Scientist: A helical tryptophan with a run of arginines just beyond it marks this site on holo-[acyl-carrier-protein] synthase from Pseudomonadota. The starting design is a minibinder of 81 residues.

Target sequence: MIRAVGTDLVPVAQIARWWGRFPERAARRLFTDAEQHRFAGMVPARLHEHIAGRLAVKEAVFKCLEAPKGIGWRDVAVLGGRGTPPSIELFGVAQETFQAAGGGIWHVSISHAAGMATAVAIWEQRGQNDG

Starting binder: SRALRDSVARTVEAIKDALAARGVDPDVAIYFEGDEADVVIRYRDGGRSYTILIFFTYNPDTDEVTAEAYVLVFTDLNDNN

Folding the sequences together gives this model.
């Protein structure tokens, strides 16, 4: 049973304009340490696309959780995506909200086209009454 | 430092007041690390999601605080809305 669907779209150019000024401070506030490790070795163009896609996933997840008060960017870690589907891990307010609602399974997808990153997040729950 | 903390508090209060005048109650997180402070403000308005990043830096040699602000805008494409 699909509990919620969240979508988002992030222009890569938006990332390119501000990331270069304070990359370390921006990374610390928007991404977990595990996510930041993934940035190593990416050239700027690829890194900006990567960041745009990961932020789009996080925002899509926030929409599924109905953006509860106090939810933050580091509450959602977007992992994988290198030859495998991306996955998420939740922390803090995001994790608390998810567990209080009964948990479930996340399905996430990221696509890049026309200078945009788009993401879909699907929250699936095993329902007792699917009707 | 006091100069850094005062600058952050005044800036955050001013932003919250401006948003409140529009009926918006933002989420605010403030991170102090040495001579730096980072502010993350998240809110929704008009079918869009906004994140304001403000990077404060205190210069102890001049007792001055500088800040740079960046706004991230996310378009709402959610089926649930």
């Amino acid at each position: 049973m699909i509990r919620a669907v969240g979508t988002d779209l992030v222009p890569v150019a938006q990332i390119a304009r501000w990331w270069g000024r304070f990359p370390e401070r921006a990374a610390r506030r928007l991404f977990t340490d595990a996510e930041q490790h993934r940035f190593a070795g990416m050239v700027p163009a690829r890194l900006h696309e990567h960041i745009a896609g990961r932020l789009a996933v996080k925002e899509a997840v926030f929409k599924c959780l109905e953006a509860p008060k106090g939810i933050g960017w580091r509450d959602v870690a977007v992992l994988g995506g290198r030859g495998t589907p991306p996955s998420i891990e939740l922390f803090g307010v995001a994790q608390e909200t998810f567990q209080a609602a009964g948990g479930g399974i996340w399905h996430v997808s990221i696509s890049h086209a026309a200078g945009m990153a788009t993401a879909v997040a699907i929250w699936e729950q095993r329902g007792q009454n699917d009707g | 430092s006091r100069a850094l903390r005062d600058s952050v508090a005044r800036t955050v209060e001013a932003i919250k007041d401006a948003l409140a005048a529009r009926g918006v109650d933002p989420d605010v997180a403030i991170y102090f690390e040495g001579d730096e402070a980072d502010v993350v403000i998240r809110y929704r308005d008009g079918g869009r999601s906004y994140t304001i990043l403000i990077f404060f830096t205190y210069n102890p040699d001049t007792d001055e605080v500088t800040a740079e602000a960046y706004v991230l805008v996310f378009t709402d494409l959610n089926d649930n809305n």

How do the two fit together?

Colleague: Every statement about binding rests on a prediction for the interface, and the structures too are computed rather than measured. The binder lays four strands across the site. The tryptophan, target W18, meets binder Y70 and L72, while binder F55 rests against target F22. Target R25, R28 and R29 face the binder's acidic E33, E36 and D38. Further along, binder R42 and F74 both reach target E59 and W73.

Scientist: What does the replacement Y70W do on the binder's fourth strand?

Colleague: It is predicted to be neutral. Tyrosine lies against target W18, R21 and F22, whereas tryptophan keeps W18 and trades the others for W19 and A26. The two sets of contacts may be worth about the same. The starting design remains the current lead.

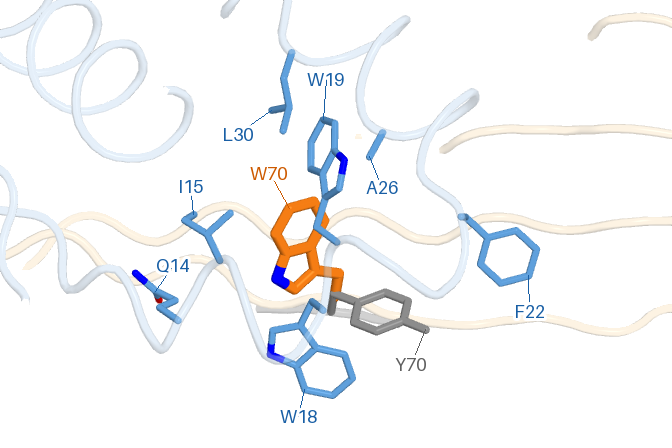
Y70W near target W18, W19, F22 and A26, with the old side chain gray, the new one orange and target residues blue. Throughout, dashed lines are the polar contacts of just the one model drawn; the text goes by what most predictions agree on, which may be fewer bonds.

Scientist: How about D76E with N80Y, both in the binder's tail?

Colleague: The calculation neither favors nor disfavors the pair. D76 forms a salt bridge with target K63, which the longer glutamate only grazes. N80 brushes target V5, and tyrosine finds no lasting partner. That salt bridge appears dispensable in this candidate, but neither replacement is kept.

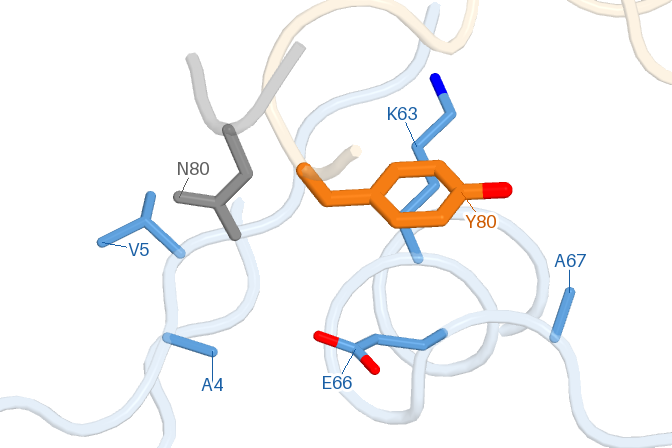
N80Y, with target V5, K63 and E66 among the residues drawn.

Scientist: And V71H on the fourth strand, together with N80F?

Colleague: Predicted binding is essentially unchanged, so the current lead stays. Histidine, like valine, only skims target Q14, and phenylalanine gives up the faint contact with target V5. A backbone hydrogen bond appears between binder T75 and target L9, with no evident net benefit.

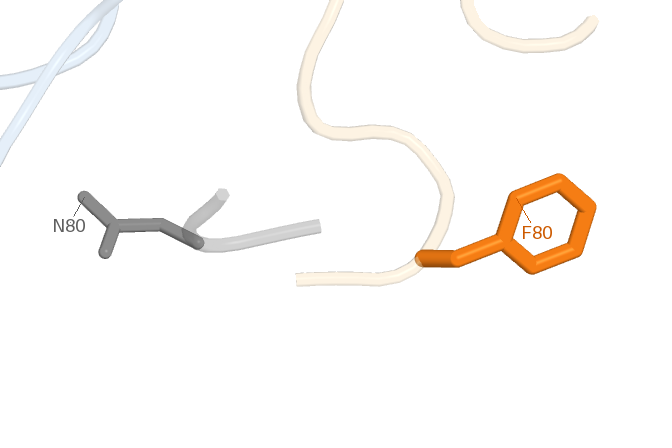
N80F, with the old binder laid onto the new pose and no target residue close enough to draw.

Scientist: What happens with T57P on the third strand?

Colleague: This replacement is predicted to impair binding. Threonine hydrogen-bonds to target R25, while proline has no hydroxyl and leans on target F22 instead. Binder E36 also loses its salt bridge with target R28, though binder L77 picks up target T7. The lost polar contacts may be the cost, and proline generally suits strands poorly.

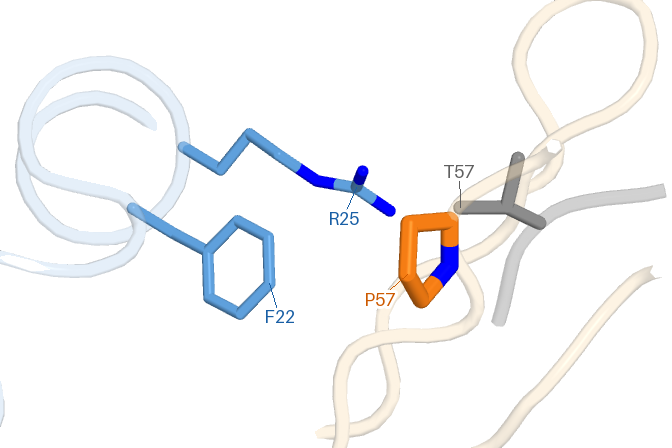
T57P beside target F22 and R25.

Scientist: Suppose a candidate combines R42K on the second strand with F55M on the third.

Colleague: It is disfavored by the calculation. Lysine still touches target F62 and W73, but lacks arginine's salt bridge to E59 and its hydrogen bond to the I71 backbone. Methionine retains target F22 and R25 but not A26. Binder D27 also loses its salt bridge with target K69, and binder L53 parts from target L30. Neither replacement can be blamed alone.

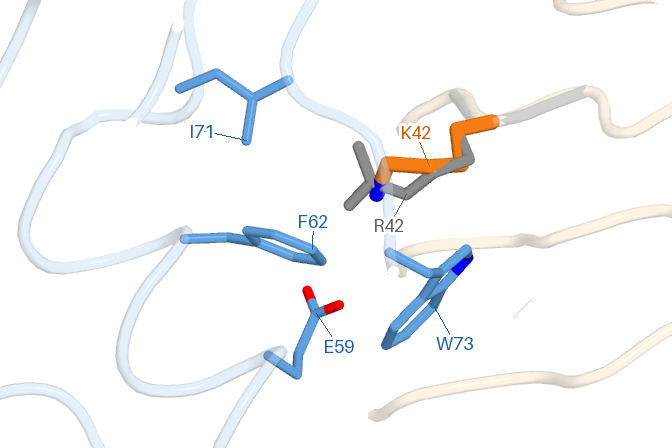
R42K among target E59, F62, I71 and W73.

Scientist: What about Y31R on the first strand, paired with F55N?

Colleague: That pair is predicted to be strongly deleterious. In the current lead, Y31 lies along target R29, and F55 covers target F22, R25 and A26. The candidate cannot be placed reliably, so its contacts are unknown. Plausibly, it suffers from adding positive charge beside arginines while removing aromatic packing.

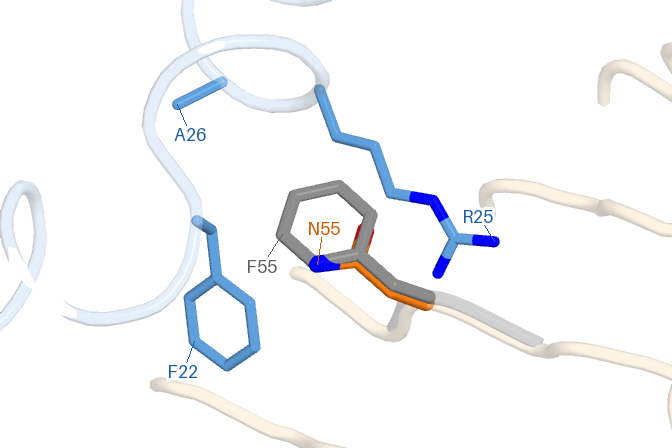
F55N shown with target F22, R25 and A26.

Scientist: How does D38Y fare on the second strand?

Colleague: It is predicted to impair binding severely. The aspartate makes salt bridges with both target R25 and R29. With tyrosine there is no trustworthy model of the complex, so I can only infer that a small, negative side chain suits the space between these arginines far better than a bulky, neutral ring.

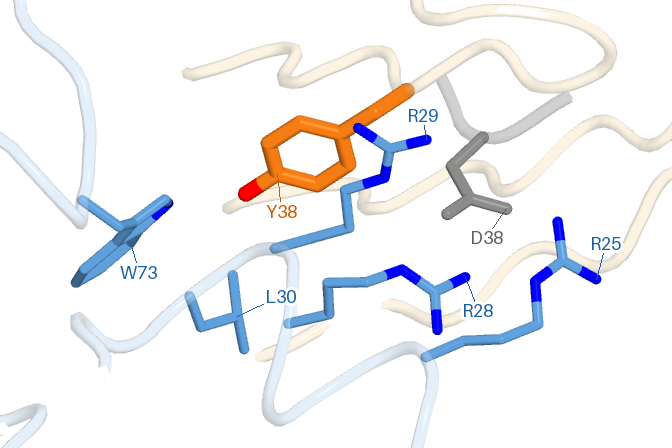
D38Y with target R25, R28, R29, L30 and W73.

Scientist: Does F56W, on the third strand, make a difference?

Colleague: The prediction is neutral, and F56 stays. Either residue hydrogen-bonds to target R25 through its backbone, which probably explains why the choice of ring matters little.

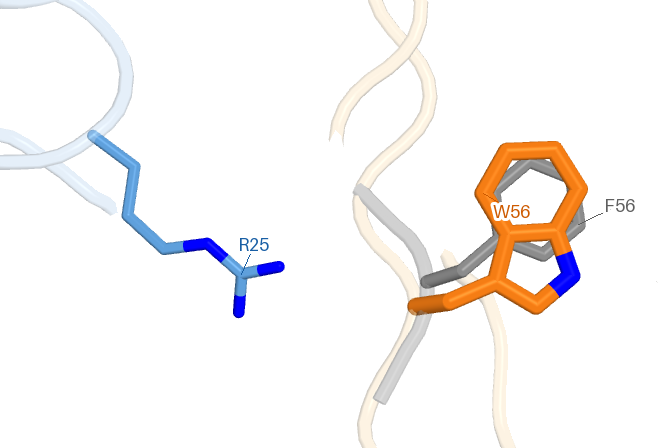
F56W next to target R25.

Scientist: What comes of L72I on the fourth strand?

Colleague: It is predicted to improve binding, and this candidate becomes the current lead. Both isomers rest on target W18. Elsewhere, binder S49 settles against target E59 and binder T75 makes a backbone hydrogen bond with target L9, while binder D27 loses its salt bridge to target K69 and binder T51 its hydrogen bond to target W73. Isoleucine branches near the backbone, which suits strands and may steady this one, but the contacts alone do not establish a cause.

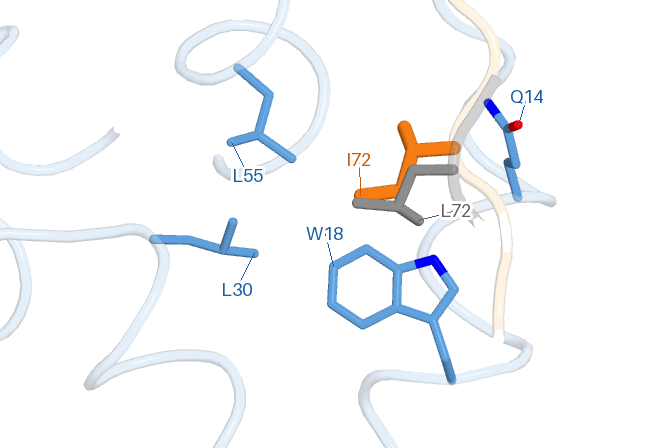
L72I amid target Q14, W18, L30 and L55.

Scientist: With I72 in place, what does F55V do?

Colleague: The calculation disfavors it. Valine touches target F22 and R25 but no longer reaches A26, and binder L53 shifts from target L30 to A26. New contacts, including a salt bridge from binder D38 to target R28, do not make up the difference. This single replacement suggests that the patch needs phenylalanine's broad surface.

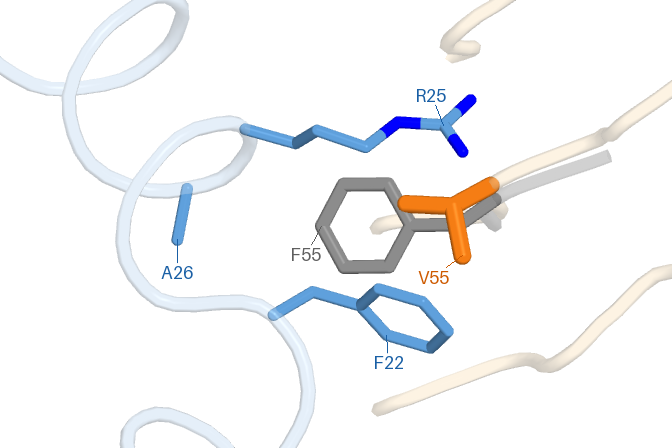
F55V alongside target F22, R25 and A26.

Scientist: And L77F, out in the tail?

Colleague: It is predicted to leave binding about the same, so it is not carried forward. Leucine already contacts target T7 and L9. Phenylalanine keeps both, reaches target T118 and adds a backbone hydrogen bond to T7. Extra contacts in a loop need not make a better design.

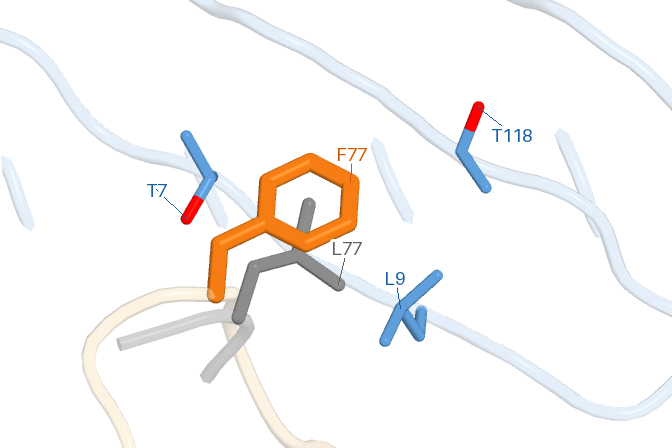
L77F with target T7, L9 and T118.

Scientist: How is F74M on the fourth strand judged?

Colleague: It is predicted to be deleterious. Methionine meets the same target residues as phenylalanine, namely D8, V10, L55, E59 and W73, although binder S49 stops pressing against target E59. The partners alone explain little. A flat, rigid ring may fill this space better than a flexible chain.

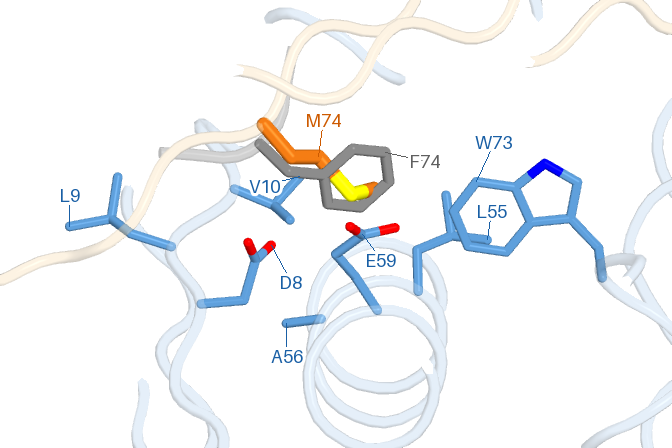
F74M surrounded by target D8, V10, L55, E59 and W73.

Scientist: What about Y31M on the first strand?

Colleague: This candidate is disfavored by the calculation. Both side chains lie against target R29. Binder N78 gains contact with target T7, and binder S49 again loses its packing against target E59. Aromatic rings interact well with arginine's flat, charged end, which may be what methionine cannot supply.

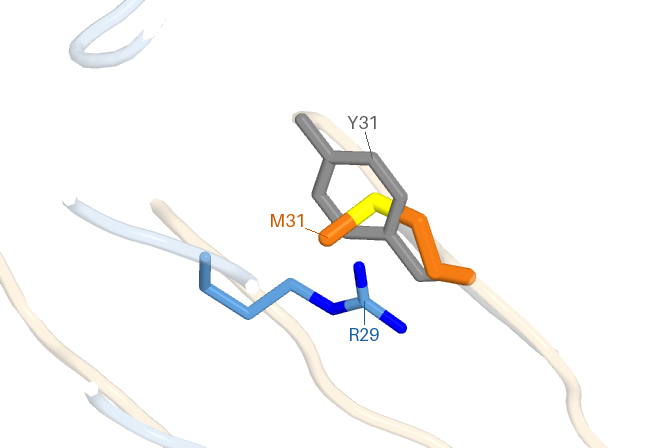
Y31M beside target R29.

Scientist: Returning to the fourth strand, what does Y70V do?

Colleague: It is predicted to be beneficial, and joins I72 in the current lead. Valine keeps target W18 and F22 while letting go of R21. Binder T51 regains its hydrogen bond to target W73. Binder S49 loses its packing against target E59 here too, so that loss is a poor guide to outcome. Since tryptophan is neutral at this position, a large ring seems unnecessary, and valine's preference for strands may help.

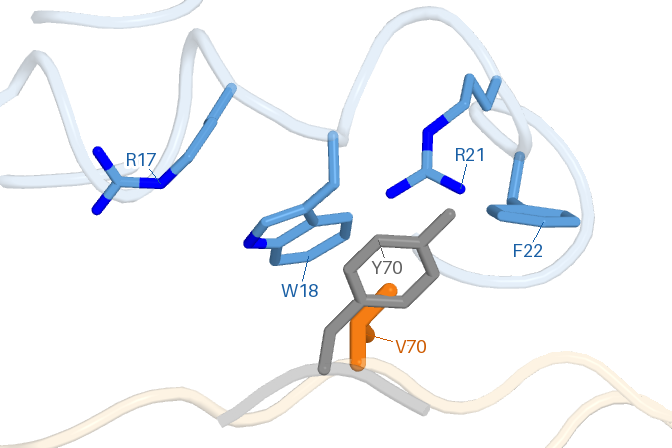
Y70V near target R17, W18, R21 and F22.

Scientist: How does V40I on the second strand compare?

Colleague: The calculation has no clear preference, and V40 remains. Isoleucine preserves the contact with target R29 and extends to target W73, but the hydrogen bond from binder T51 to that tryptophan disappears. The gain and loss may cancel.

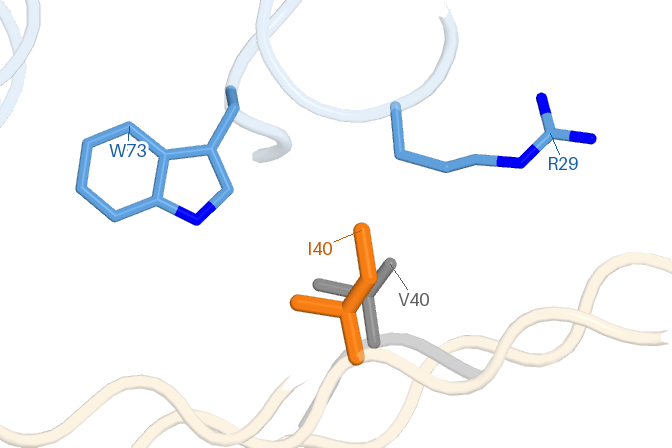
V40I with target R29 and W73.

Scientist: And R42Y, further along that strand?

Colleague: Binding is predicted to be impaired. Tyrosine maintains the packing against target F62 and W73, but offers target E59 a hydrogen bond in place of a salt bridge. Binder D27 recovers its salt bridge with target K69, while binder L77 leaves target T7. The earlier lysine candidate also loses the salt bridge to E59, so arginine's combination of reach and charge probably matters.

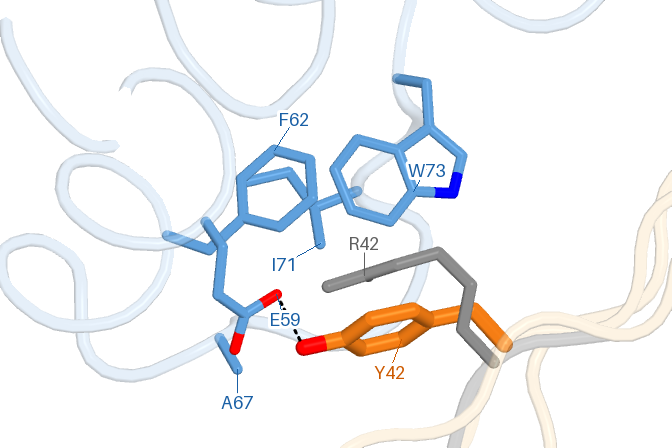
R42Y among target E59, F62, A67, I71 and W73.

Scientist: What does E36R do at the start of the second strand?

Colleague: It is predicted to be neutral, and is not kept. Glutamate forms salt bridges with target R25 and R28. Arginine gives up both and still lies against R25, despite the like charges. The contacts do not explain this tolerance, but they show that a modelled salt bridge is not always needed.

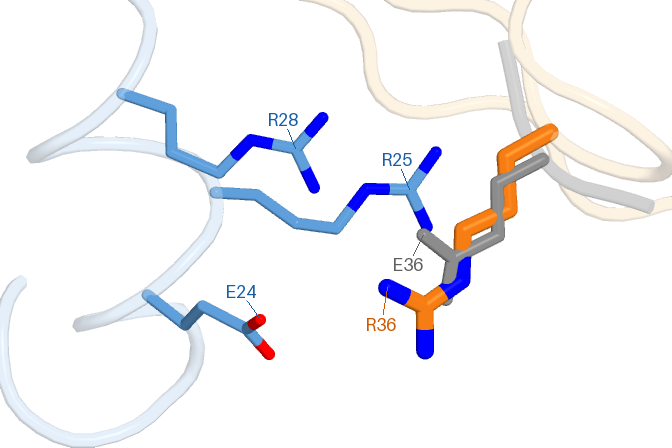
E36R near target E24, R25 and R28.

Scientist: How about E68Y on the fourth strand?

Colleague: It is neither favored nor disfavored by the calculation, so E68 stays. The salt bridge to target R21 gives way to ring packing against target W18 and R21, with F22 retained. Binder S49 gains packing against target E59, and binder F74 loses target D8. Aromatic contact may roughly replace the charge pair.

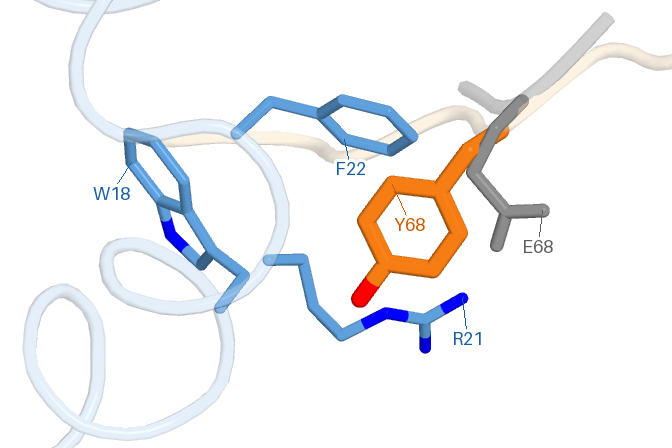
E68Y alongside target W18, R21 and F22.

Scientist: What happens with Y58R on the third strand and V71Q on the fourth?

Colleague: Together they are predicted to improve binding, and both enter the current lead. Neither tyrosine nor arginine at position 58 holds a lasting contact with the target, and glutamine, like valine, only grazes target Q14 and W18. Binder I72 does gain contact with target I15. The effect may be indirect, and it cannot be assigned to either replacement alone.

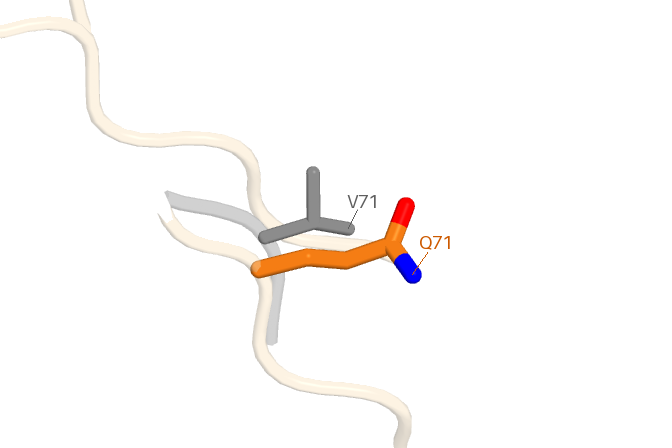
V71Q, with no target residue near enough to be drawn.

Scientist: Which design comes out best overall?

Colleague: The one carrying Y58R, Y70V, V71Q and L72I. It is strongly favored over the start by the calculation, and its interface is predicted with confidence.

Final binder: SRALRDSVARTVEAIKDALAARGVDPDVAIYFEGDEADVVIRYRDGGRSYTILIFFTRNPDTDEVTAEAVQIVFTDLNDNN

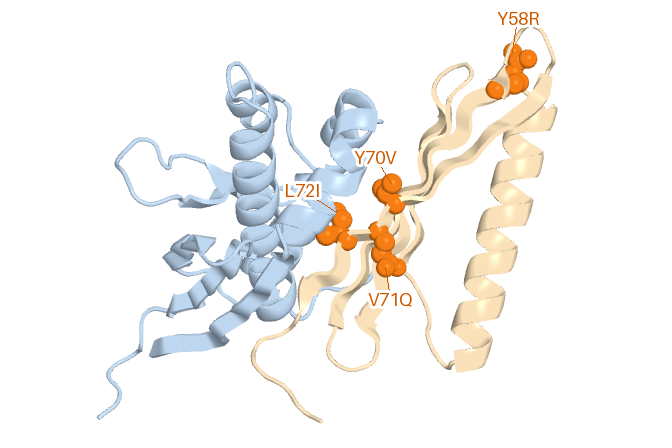
The whole final complex, with the target pale blue, the binder pale orange and side chains that differ from the start as orange spheres.

Scientist: So what does this target want from a binder?

Colleague: Around target R25 and R29, the predictions favor a small acid at binder position 38, flanked by aromatic rings: Y31 against target R29, and F55 across target F22, R25 and A26. Around target E59 and W73, they favor arginine at binder position 42, which supplies both a salt bridge and packing, and phenylalanine at 74. Against target W18, they favor nonpolar side chains that branch near the backbone, binder V70 and I72. Binder R58 and Q71 are favored as a pair, although they hardly meet the target.

The calculation tolerates the replacements tried at binder positions 36, 40, 56 and 68 and in the tail, but gains nothing from them. It argues against proline at 57, tyrosine at 38 or 42, and giving up the rings at 31, 55 or 74, even when the new side chain touches the same target residues.